The target was a bacterial addiction module toxin of the HicA family: MPRLRRLSAREILRILRVFGFSVVATRGSHAKLKRKIEGGPPQILTVPLHRELAPGTVQAIYRQALRFVSEEELRPHFYGPD

The starting binder was an antibody Fv with heavy and light variable domains: VH: QVQLVQSGAEVKKPGASVKVSCKASGYIPTVHYIHWVRQAPGQGLEWMGRIIFHRGETKYAPRLQDRVTMTRDTSTSTVYMELSSLRSEDTAVYYCARPLYINSKARWVWGQGTTVTVSS VL: DVVMTQSPLSLPVTLGQPASISCKSSQSLVDSDGDTYLNWFQQRPGQSPRRLIYKASERDSGVPDRFSGSGSGTDFTLKISRVEAEDVGVYYCMQTLESQLTFGQGTRLEIK

A model of the two together, with the target as the first chain:
Amino acid sequence: MPRLRRLSAREILRILRVFGFSVVATRGSHAKLKRKIEGGPPQILTVPLHRELAPGTVQAIYRQALRFVSEEELRPHFYGPD
Amino acid sequence: QVQLVQSGAEVKKPGASVKVSCKASGYIPTVHYIHWVRQAPGQGLEWMGRIIFHRGETKYAPRLQDRVTMTRDTSTSTVYMELSSLRSEDTAVYYCARPLYINSKARWVWGQGTTVTVSS
Amino acid sequence: DVVMTQSPLSLPVTLGQPASISCKSSQSLVDSDGDTYLNWFQQRPGQSPRRLIYKASERDSGVPDRFSGSGSGTDFTLKISRVEAEDVGVYYCMQTLESQLTFGQGTRLEIK
């Protein structure tokens, strides 16, 4: 299995924007991201904005996003040789 | 790329039912919405409803809700739209379509359309 | 139901001239985050519809920049700066704020 990448909050926000999630609010140390697919309710993600994110936190964000993005599409952004 | 391929043209009598299929190819997002839209000859577009593929959850246009049923088969990446108690005014081209996101841009992919003719 | 009303329903245009299509909704299409859920579709003769504009003013991928959308709240406009022969077809606005999607009646664009 490829290794989980070391990703900053900024890099995660950029990855999620590729899939149509935009930051719509910031509350304390967390960003709210939203995507709306036509005919359905808004899809919401929360991303911690700490300077450094533990691997467990990055993995939790990945699992959260899998509710809305297929693993085949999402995995290359979070996992890789480097 | 995702493509939507629909079943072929149908000719039906009033009172019958028709079931149109729509098969997706390419990679399938975890959340996958399929809409059905029809167009009578010389007329505008009419939204019929949608199904959320992974949940099977449906929402139908109120005008059609008593006669339309949408289902899916996850093993074949196919959705179905069935319209019962057909009338001549149901003669139309029936499209499946889905919104999707590519490179942070939303777009819509449409099937080629299925002509349904209802005549006595 | 959100009612979408287009004008004009028939739009003859001379090649190379501008065209403008209006769309009005029965209620605001702006959500609580300020996003506007108004789309424009083009349907060329014998083809499936194609989206041109989303969020009132954003061009879809591959759409020429002669197409532009504007408007807010309930009043929206699609403009074609210079009409080309390939622009012949029917144009629909569609709201996507609600789960029940609704289209305008369509505007048939023809070359004089």
């Amino acid at each position: 299995m490829p290794r989980l990448r070391r990703l900053s909050a900024r890099e995660i926000l950029r990855i999620l924007r590729v899939f149509g999630f935009s930051v719509v609010a910031t509350r304390g140390s967390h960003a709210k991201l939203k995507r709306k697919i036509e005919g359905g309710p808004p899809q919401i993600l929360t991303v911690p904005l700490h300077r450094e994110l533990a691997p467990g936190t990055v993995q939790a964000i990945y699992r959260q996003a899998l509710r809305f993005v297929s693993e085949e599409e999402l995995r290359p952004h979070f996992y890789g040789p480097d | 790329q995702v493509q939507l391929v629909q079943s072929g043209a149908e000719v039906k009598k009033p009172g019958a039912s028709v079931k149109v299929s729509c098969k997706a190819s390419g990679y399938i997002p975890t959340v996958h919405y399929i809409h059905w839209v029809r167009q009578a000859p010389g007329q505008g577009l009419e939204w019929m409803g949608r199904i959320i593929f992974h949940r099977g959850e449906t929402k139908y246009a109120p005008r059609l809700q008593d006669r339309v049923t949408m289902t899916r088969d996850t093993s074949t990446s196919t959705v179905y739209m069935e319209l019962s108690s057909l009338r001549s005014e149901d003669t139309a081209v029936y499209y499946c379509a889905r919104p999707l996101y590519i490179n942070s841009k939303a777009r819509w992919v449409w099937g080629q359309g299925t002509t349904v003719t209802v005549s006595s | 139901d959100v009612v979408m009303t287009q004008s004009p329903l028939s739009l003859p245009v001379t090649l190379g001239q501008p065209a403008s299509i209006s769309c009005k909704s029965s209620q605001s299409l702006v959500d609580s985050d300020g996003d506007t859920y108004l789309n424009w579709f083009q349907q060329r003769p014998g083809q499936s519809p194609r989206r041109l504009i989303y969020k009132a003013s954003e061009r879809d991928s591959g759409v020429p920049d002669r197409f532009s959308g504007s408007g807010s709240g309930t009043d929206f406009t699609l403009k074609i700066s210079r009409v080309e022969a390939e622009d012949v077809g029917v144009y629909y606005c569609m709201q996507t704020l609600e789960s029940q999607l609704t289209f305008g009646q369509g505007t048939r664009l023809e070359i004089k």

The site centred on a target strand bearing Lys32, Lys34 and Arg35, and on the following loop, from Lys36 to Pro41. The light chain faced Lys34 and Lys36, and both chains met target Glu38. The heavy chain covered target Ile37 and reached the target's helices at Arg17 to Phe19, Phe68 and Glu73. Numbering is sequential along each chain, and binder residues are marked heavy or light. All structures and binding changes were computational predictions, not experimental observations.

The first step applied heavy p.Ile28Thr and heavy p.Tyr33Leu to the starting design, the initial baseline, and the predicted affinity class was unaltered. Both positions lay in CDR-H1. Heavy residue 28 only grazed target Ser70 in either form. Heavy Tyr33 had rested against target Ile37, Gly39 and Gly40, whereas leucine retained only Ile37, and light Asp33 gained contact with target Lys36. A smaller hydrophobic side chain apparently sufficed in this pairing. Neither substitution was kept.

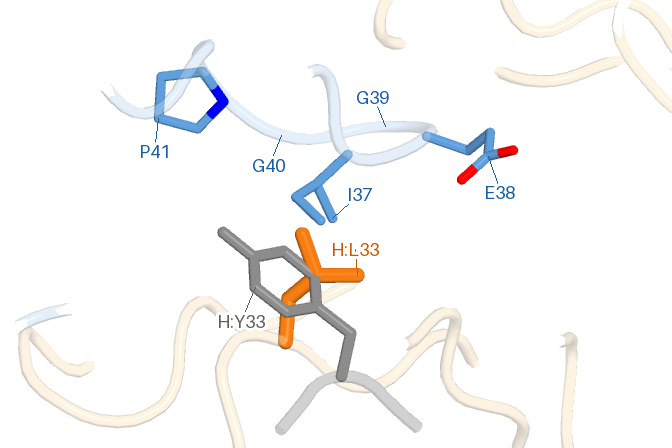
Heavy p.Tyr33Leu beside target Ile37 to Pro41, with the old side chain gray, the new one orange and target residues blue. In every panel, a dashed line is a polar contact in that particular model; the discussion ignores those that don't recur across predictions.

With heavy p.Val31Ile and heavy p.Ile102Leu, modelled binding held. In CDR-H1, the longer heavy Ile31 added target Arg67 to the existing contact with target Phe68. In CDR-H3, heavy Leu102 exchanged a glancing contact with target Val18 for packing against target Lys36 and Glu38, with a main-chain hydrogen bond to the lysine. Heavy Pro99, however, lost its contact with that glutamate. The new contacts brought no evident net benefit, and the baseline stood.

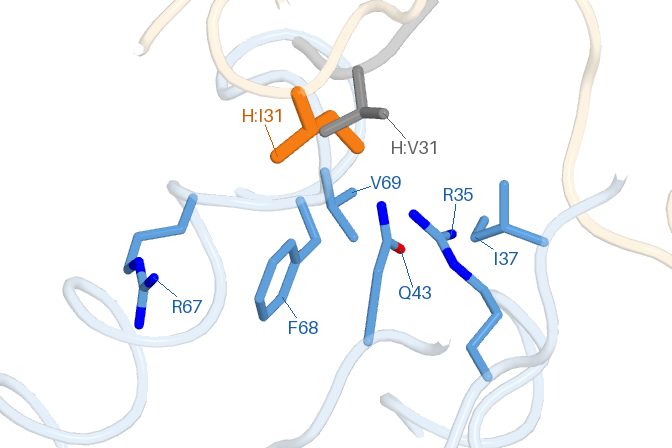
Heavy p.Val31Ile with target residues including Ile37, Arg67 and Phe68.

The variant carrying heavy p.Val31Leu and heavy p.Tyr101Phe, assessed against the target, showed no change in computed affinity. Heavy Leu31 lost touch with target Phe68. In CDR-H3, heavy Tyr101 had lain against target Phe19, Gly20, Arg35 and Ile37 and hydrogen-bonded to the backbone of target Lys36. Phenylalanine, which lacks the hydroxyl, kept only the Arg35 and Ile37 contacts, suggesting that the hydrogen bond was dispensable. The pair was not adopted.

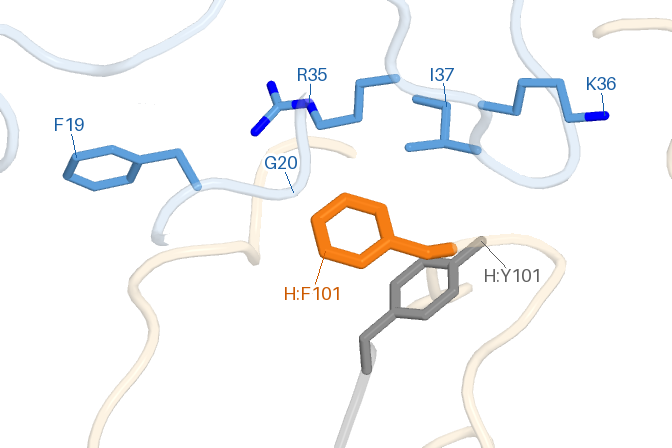
Heavy p.Tyr101Phe near target Phe19, Gly20 and Arg35 to Ile37, with the old binder laid onto the new pose.

For heavy p.Pro99Arg, the predicted affinity class was severely compromised. This CDR-H3 proline had fitted against target Ile37 and Glu38, and the arginine variant could not be placed reliably on the target. A positive charge near a glutamate might seem attractive, but proline is compact and restrains the backbone, and a long, flexible side chain probably could not serve in its place. Proline was retained.

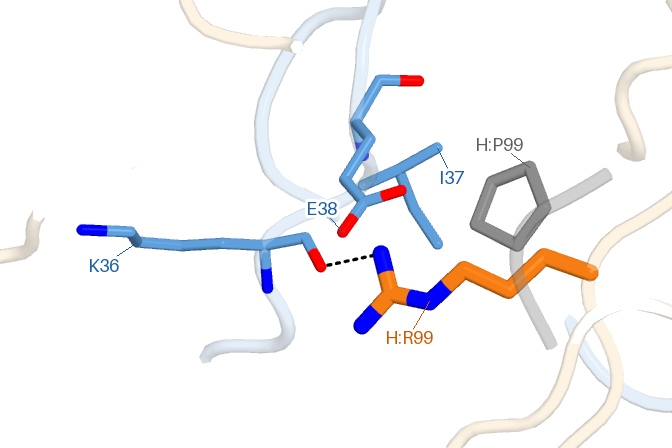
Heavy p.Pro99Arg with target Lys36, Ile37 and Glu38.

Binding with light p.Asp33Ile was predicted to worsen. The CDR-L1 aspartate had touched target Val24 and Lys34 and formed a salt bridge with the lysine. No dependable pose emerged for the variant, so its contacts were unknown. Isoleucine might suit the valine but cannot pair with a positive charge, which plausibly accounted for the loss. The baseline was unchanged.

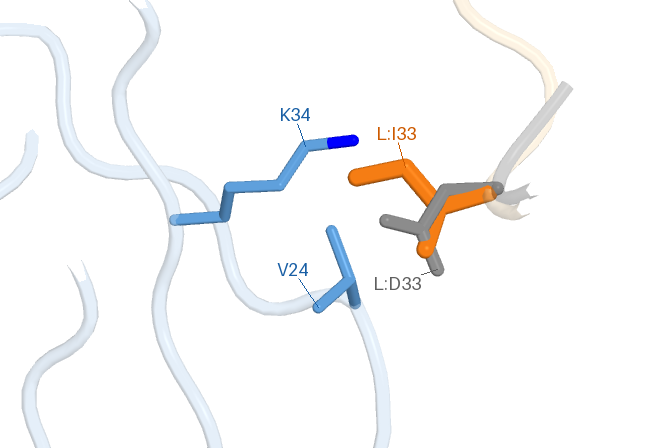
Light p.Asp33Ile near target Val24 and Lys34, with the variant laid onto the earlier design's pose.

Combining heavy p.Asn103Phe with heavy p.Trp108Tyr gave no change in expected affinity. Both substitutions lay in CDR-H3. Heavy residue 103 merely brushed target Val18 before and after, so the added ring found little to cover. Heavy Trp108 had packed against target Glu38, which the smaller tyrosine scarcely reached. Another aromatic residue thus seemed tolerable there, although neither change was carried forward.

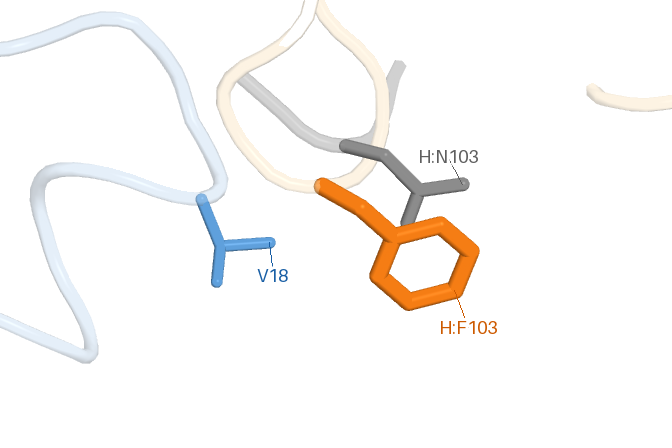
Heavy p.Asn103Phe beside target Val18.

For light p.Leu97Phe, the predicted affinity class was greatly improved. In CDR-L3, the leucine's backbone had hydrogen-bonded to target Lys36, whereas phenylalanine made only marginal contact with that residue. The contacts therefore did not explain the gain. The ring may have helped to shape its own loop, but that remained conjecture. This variant became the baseline.

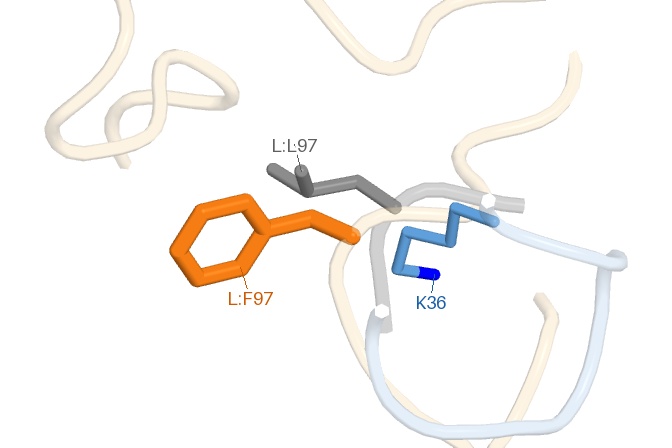
Light p.Leu97Phe beside target Lys36.

With heavy p.Val31Ser and light p.Phe97Leu, modelled binding worsened sharply. In the new baseline, heavy Val31 lay against target Ile37 and Phe68; the small, polar serine only skimmed these and target Arg35. Light Leu97 recovered its backbone hydrogen bond to target Lys36. Because this step undid the preceding substitution, the reversal probably explained much of the loss, leaving the serine's share uncertain. Both changes were discarded.

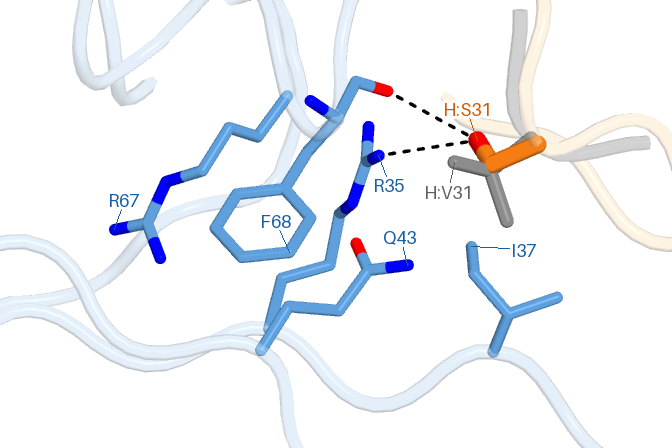
Heavy p.Val31Ser with target residues including Arg35, Ile37 and Phe68.

The variant with heavy p.Tyr33Ala and light p.Thr96Asn showed a large loss in computed affinity. Alanine gave up the tyrosine's coverage of target Ile37, Gly39 and Gly40, barely reaching Ile37 and Glu38. In CDR-L3, light Asn96 preserved the threonine's backbone bond to target Lys36 and its packing against target Glu38, and added a hydrogen bond to the glutamate. Elsewhere, heavy Arg50 gained packing against target Gly39, while heavy Thr30 lost packing against target Ser70 and heavy Tyr101 against target Arg35. Since leucine had been tolerated at heavy position 33, insufficient bulk was a plausible cause, though the asparagine could not be excluded. The baseline stood.

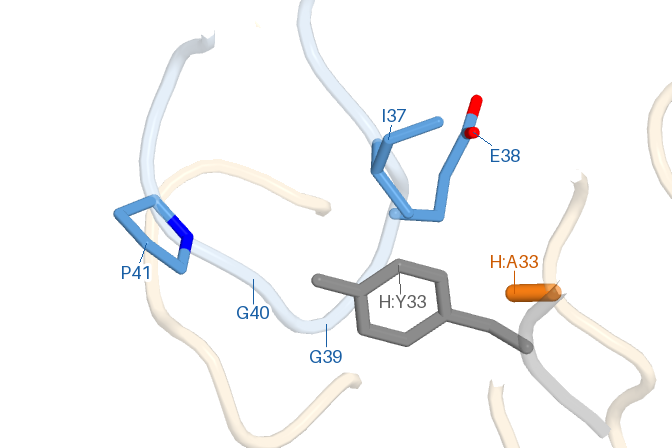
Heavy p.Tyr33Ala beside target Ile37 to Pro41.

For light p.Asp35Arg with light p.Ser99Asn, the predicted affinity class was badly compromised. Light Asp35 in CDR-L1 had formed a salt bridge with target Lys34, but arginine found no lasting partner. In CDR-L3, light Asn99 settled against target Gly40 and Pro41, where serine had only brushed Gly39 and Gly40. The pose moved: heavy Tyr33 traded target Gly39 for Pro41, heavy Arg50 lost its hydrogen bond to that glycine, and heavy Trp108 gained one to target Glu38. Reversing a charge beside a lysine was a likely liability, although it was not tested alone. The pair was rejected.

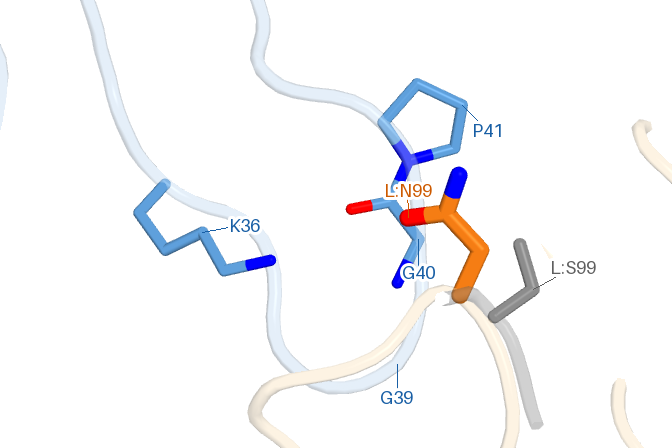
Light p.Ser99Asn with target Lys36, Gly39, Gly40 and Pro41.

Binding with light p.Asp33Ser and light p.Leu101Ile was predicted to worsen. In this baseline, light Asp33 formed salt bridges with target Lys32 and Lys34. Serine still touched target Val24 and Lys34 but offered only a hydrogen bond to the latter in place of the charge pairs. Light residue 101, in CDR-L3, remained at the fringe of target Glu38 and Gly39. Together with the earlier isoleucine variant, this suggested that light position 33 needed negative charge. Neither substitution was kept.

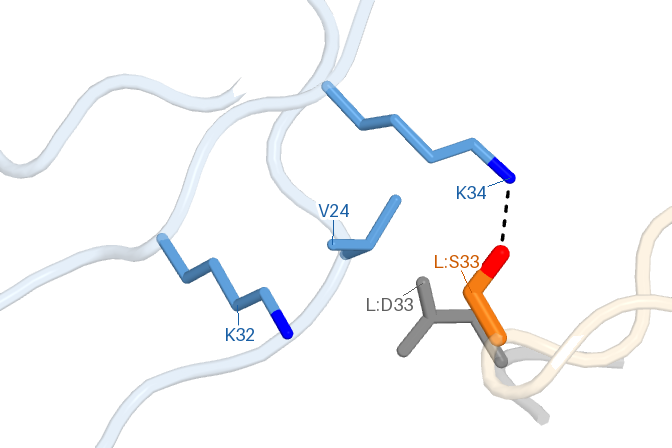
Light p.Asp33Ser with target Val24, Lys32 and Lys34.

Variant heavy p.Trp108Ala, assessed against the target, showed a large loss in predicted affinity. The contact with target Glu38 disappeared and the binder shifted. Heavy Tyr101 gained contact with target Ile37, and heavy Ile102 with target Lys36, but heavy His35 and Arg50 lost their respective hydrogen bonds to the backbone of target Glu38 and Gly39. Tyrosine had been tolerated here despite little direct contact, so aromatic bulk probably supported the surface that received the target loop. Tryptophan stayed.

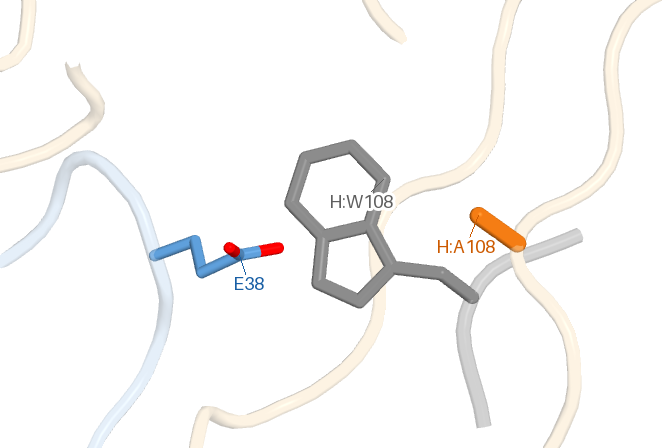
Heavy p.Trp108Ala beside target Glu38.

For heavy p.Tyr27Phe, the computed affinity class was compromised. This CDR-H1 tyrosine had both touched and hydrogen-bonded to target Glu73, whereas phenylalanine made no persistent contact. Because the substitution removed only a hydroxyl, that group probably anchored the ring to the glutamate. The baseline kept tyrosine.

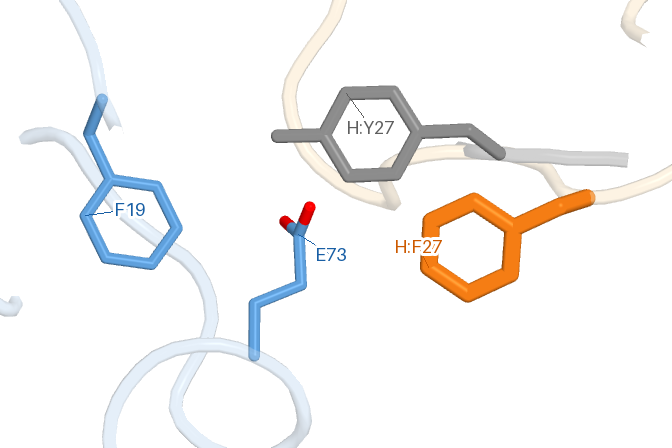
Heavy p.Tyr27Phe with target Phe19 and Glu73.

With heavy p.Ser104Gly and light p.Ser32Glu, modelled binding improved. In CDR-H3, glycine gave up the serine's packing and hydrogen bond with target Arg17 but preserved the main-chain bond to target Val18. In CDR-L1, light Ser32 had lacked a stable partner, and glutamate now formed a salt bridge with target Lys32. Extending the acidic patch opposite the lysines was a reasonable explanation, although glycine's backbone freedom might also have contributed. Both substitutions entered the baseline.

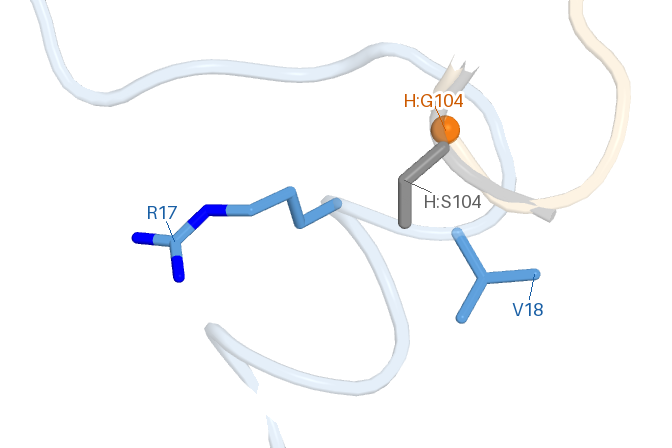
Heavy p.Ser104Gly beside target Arg17 and Val18.

The variant carrying heavy p.Tyr101Pro and light p.Tyr37Trp showed a large loss in expected affinity. Proline surrendered the tyrosine's contacts with target Phe19, Gly20 and Arg35 and only grazed Ile37. In CDR-L1, light Trp37 kept contact with target Lys36 and added Glu38, but lost a hydrogen bond to target Lys34. The pose shifted, bringing new light-chain salt bridges while heavy His35 and Pro99 lost interactions with target Glu38. Removing the heavy-chain aromatic ring, constraining its loop or enlarging the light-chain residue could each have been responsible. The pair was set aside.

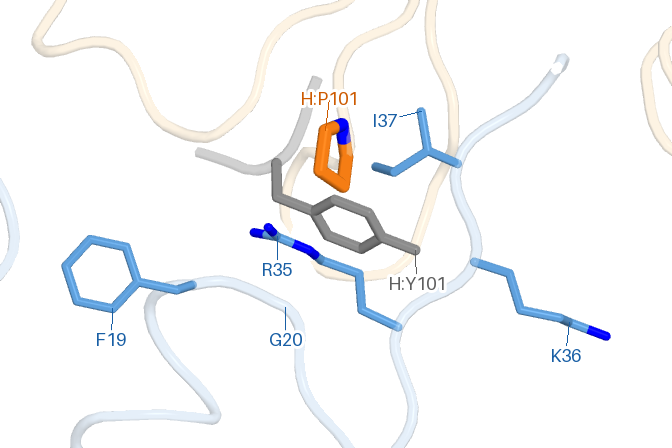
Heavy p.Tyr101Pro with target Phe19, Gly20 and Arg35 to Ile37.

For heavy p.Tyr33Arg with light p.Glu32Asp, the predicted affinity class was severely compromised. Heavy Tyr33 had covered target Ile37, Gly39 and Gly40, and light Glu32 had paired with target Lys32. The variant gave no trustworthy pose for comparison. Arginine may have suited that uncharged patch poorly, and the shorter aspartate may have fallen short of the lysine, but the effects could not be separated. The baseline remained.

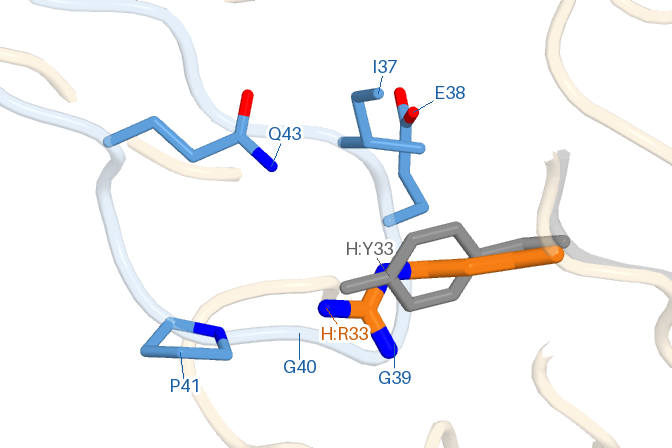
Heavy p.Tyr33Arg near target Ile37 to Pro41 and Gln43, with the variant laid onto the earlier design's pose.

The best design overall had this sequence: VH: QVQLVQSGAEVKKPGASVKVSCKASGYIPTVHYIHWVRQAPGQGLEWMGRIIFHRGETKYAPRLQDRVTMTRDTSTSTVYMELSSLRSEDTAVYYCARPLYINGKARWVWGQGTTVTVSS VL: DVVMTQSPLSLPVTLGQPASISCKSSQSLVDEDGDTYLNWFQQRPGQSPRRLIYKASERDSGVPDRFSGSGSGTDFTLKISRVEAEDVGVYYCMQTFESQLTFGQGTRLEIK

It carried light p.Leu97Phe, light p.Ser32Glu and heavy p.Ser104Gly. Its predicted binding was far better than that of the starting design, and its interface was modelled with moderate confidence.

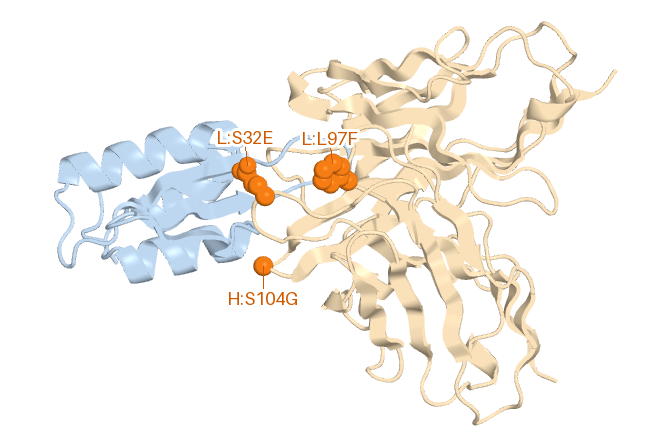
The whole final complex, with the target pale blue, the binder pale orange and side chains that differ from the start as orange spheres.

Taken together, the predictions favored an acidic CDR-L1 opposite target Lys32 and Lys34, with aspartates at light positions 31, 33 and 35. Light Glu32 was favored jointly with heavy Gly104, and phenylalanine was strongly preferred to leucine at light position 97 despite little direct contact. Around target Ile37 to Gly40, the preferred surface combined compact heavy Pro99, an aromatic residue at heavy 108 and, on evidence from paired substitutions, a sizeable hydrophobic residue at heavy 33 and an aromatic one at heavy 101. Heavy His35 and Arg50 bonded to that loop's backbone and light Arg51 paired with target Glu38, although none of these was varied. Heavy Tyr27 appeared to need its hydroxyl for target Glu73. The changes to avoid, by these predictions, were removing or reversing the light chain's negative charges, stripping aromatic bulk from around the target loop, and placing arginine against target Ile37.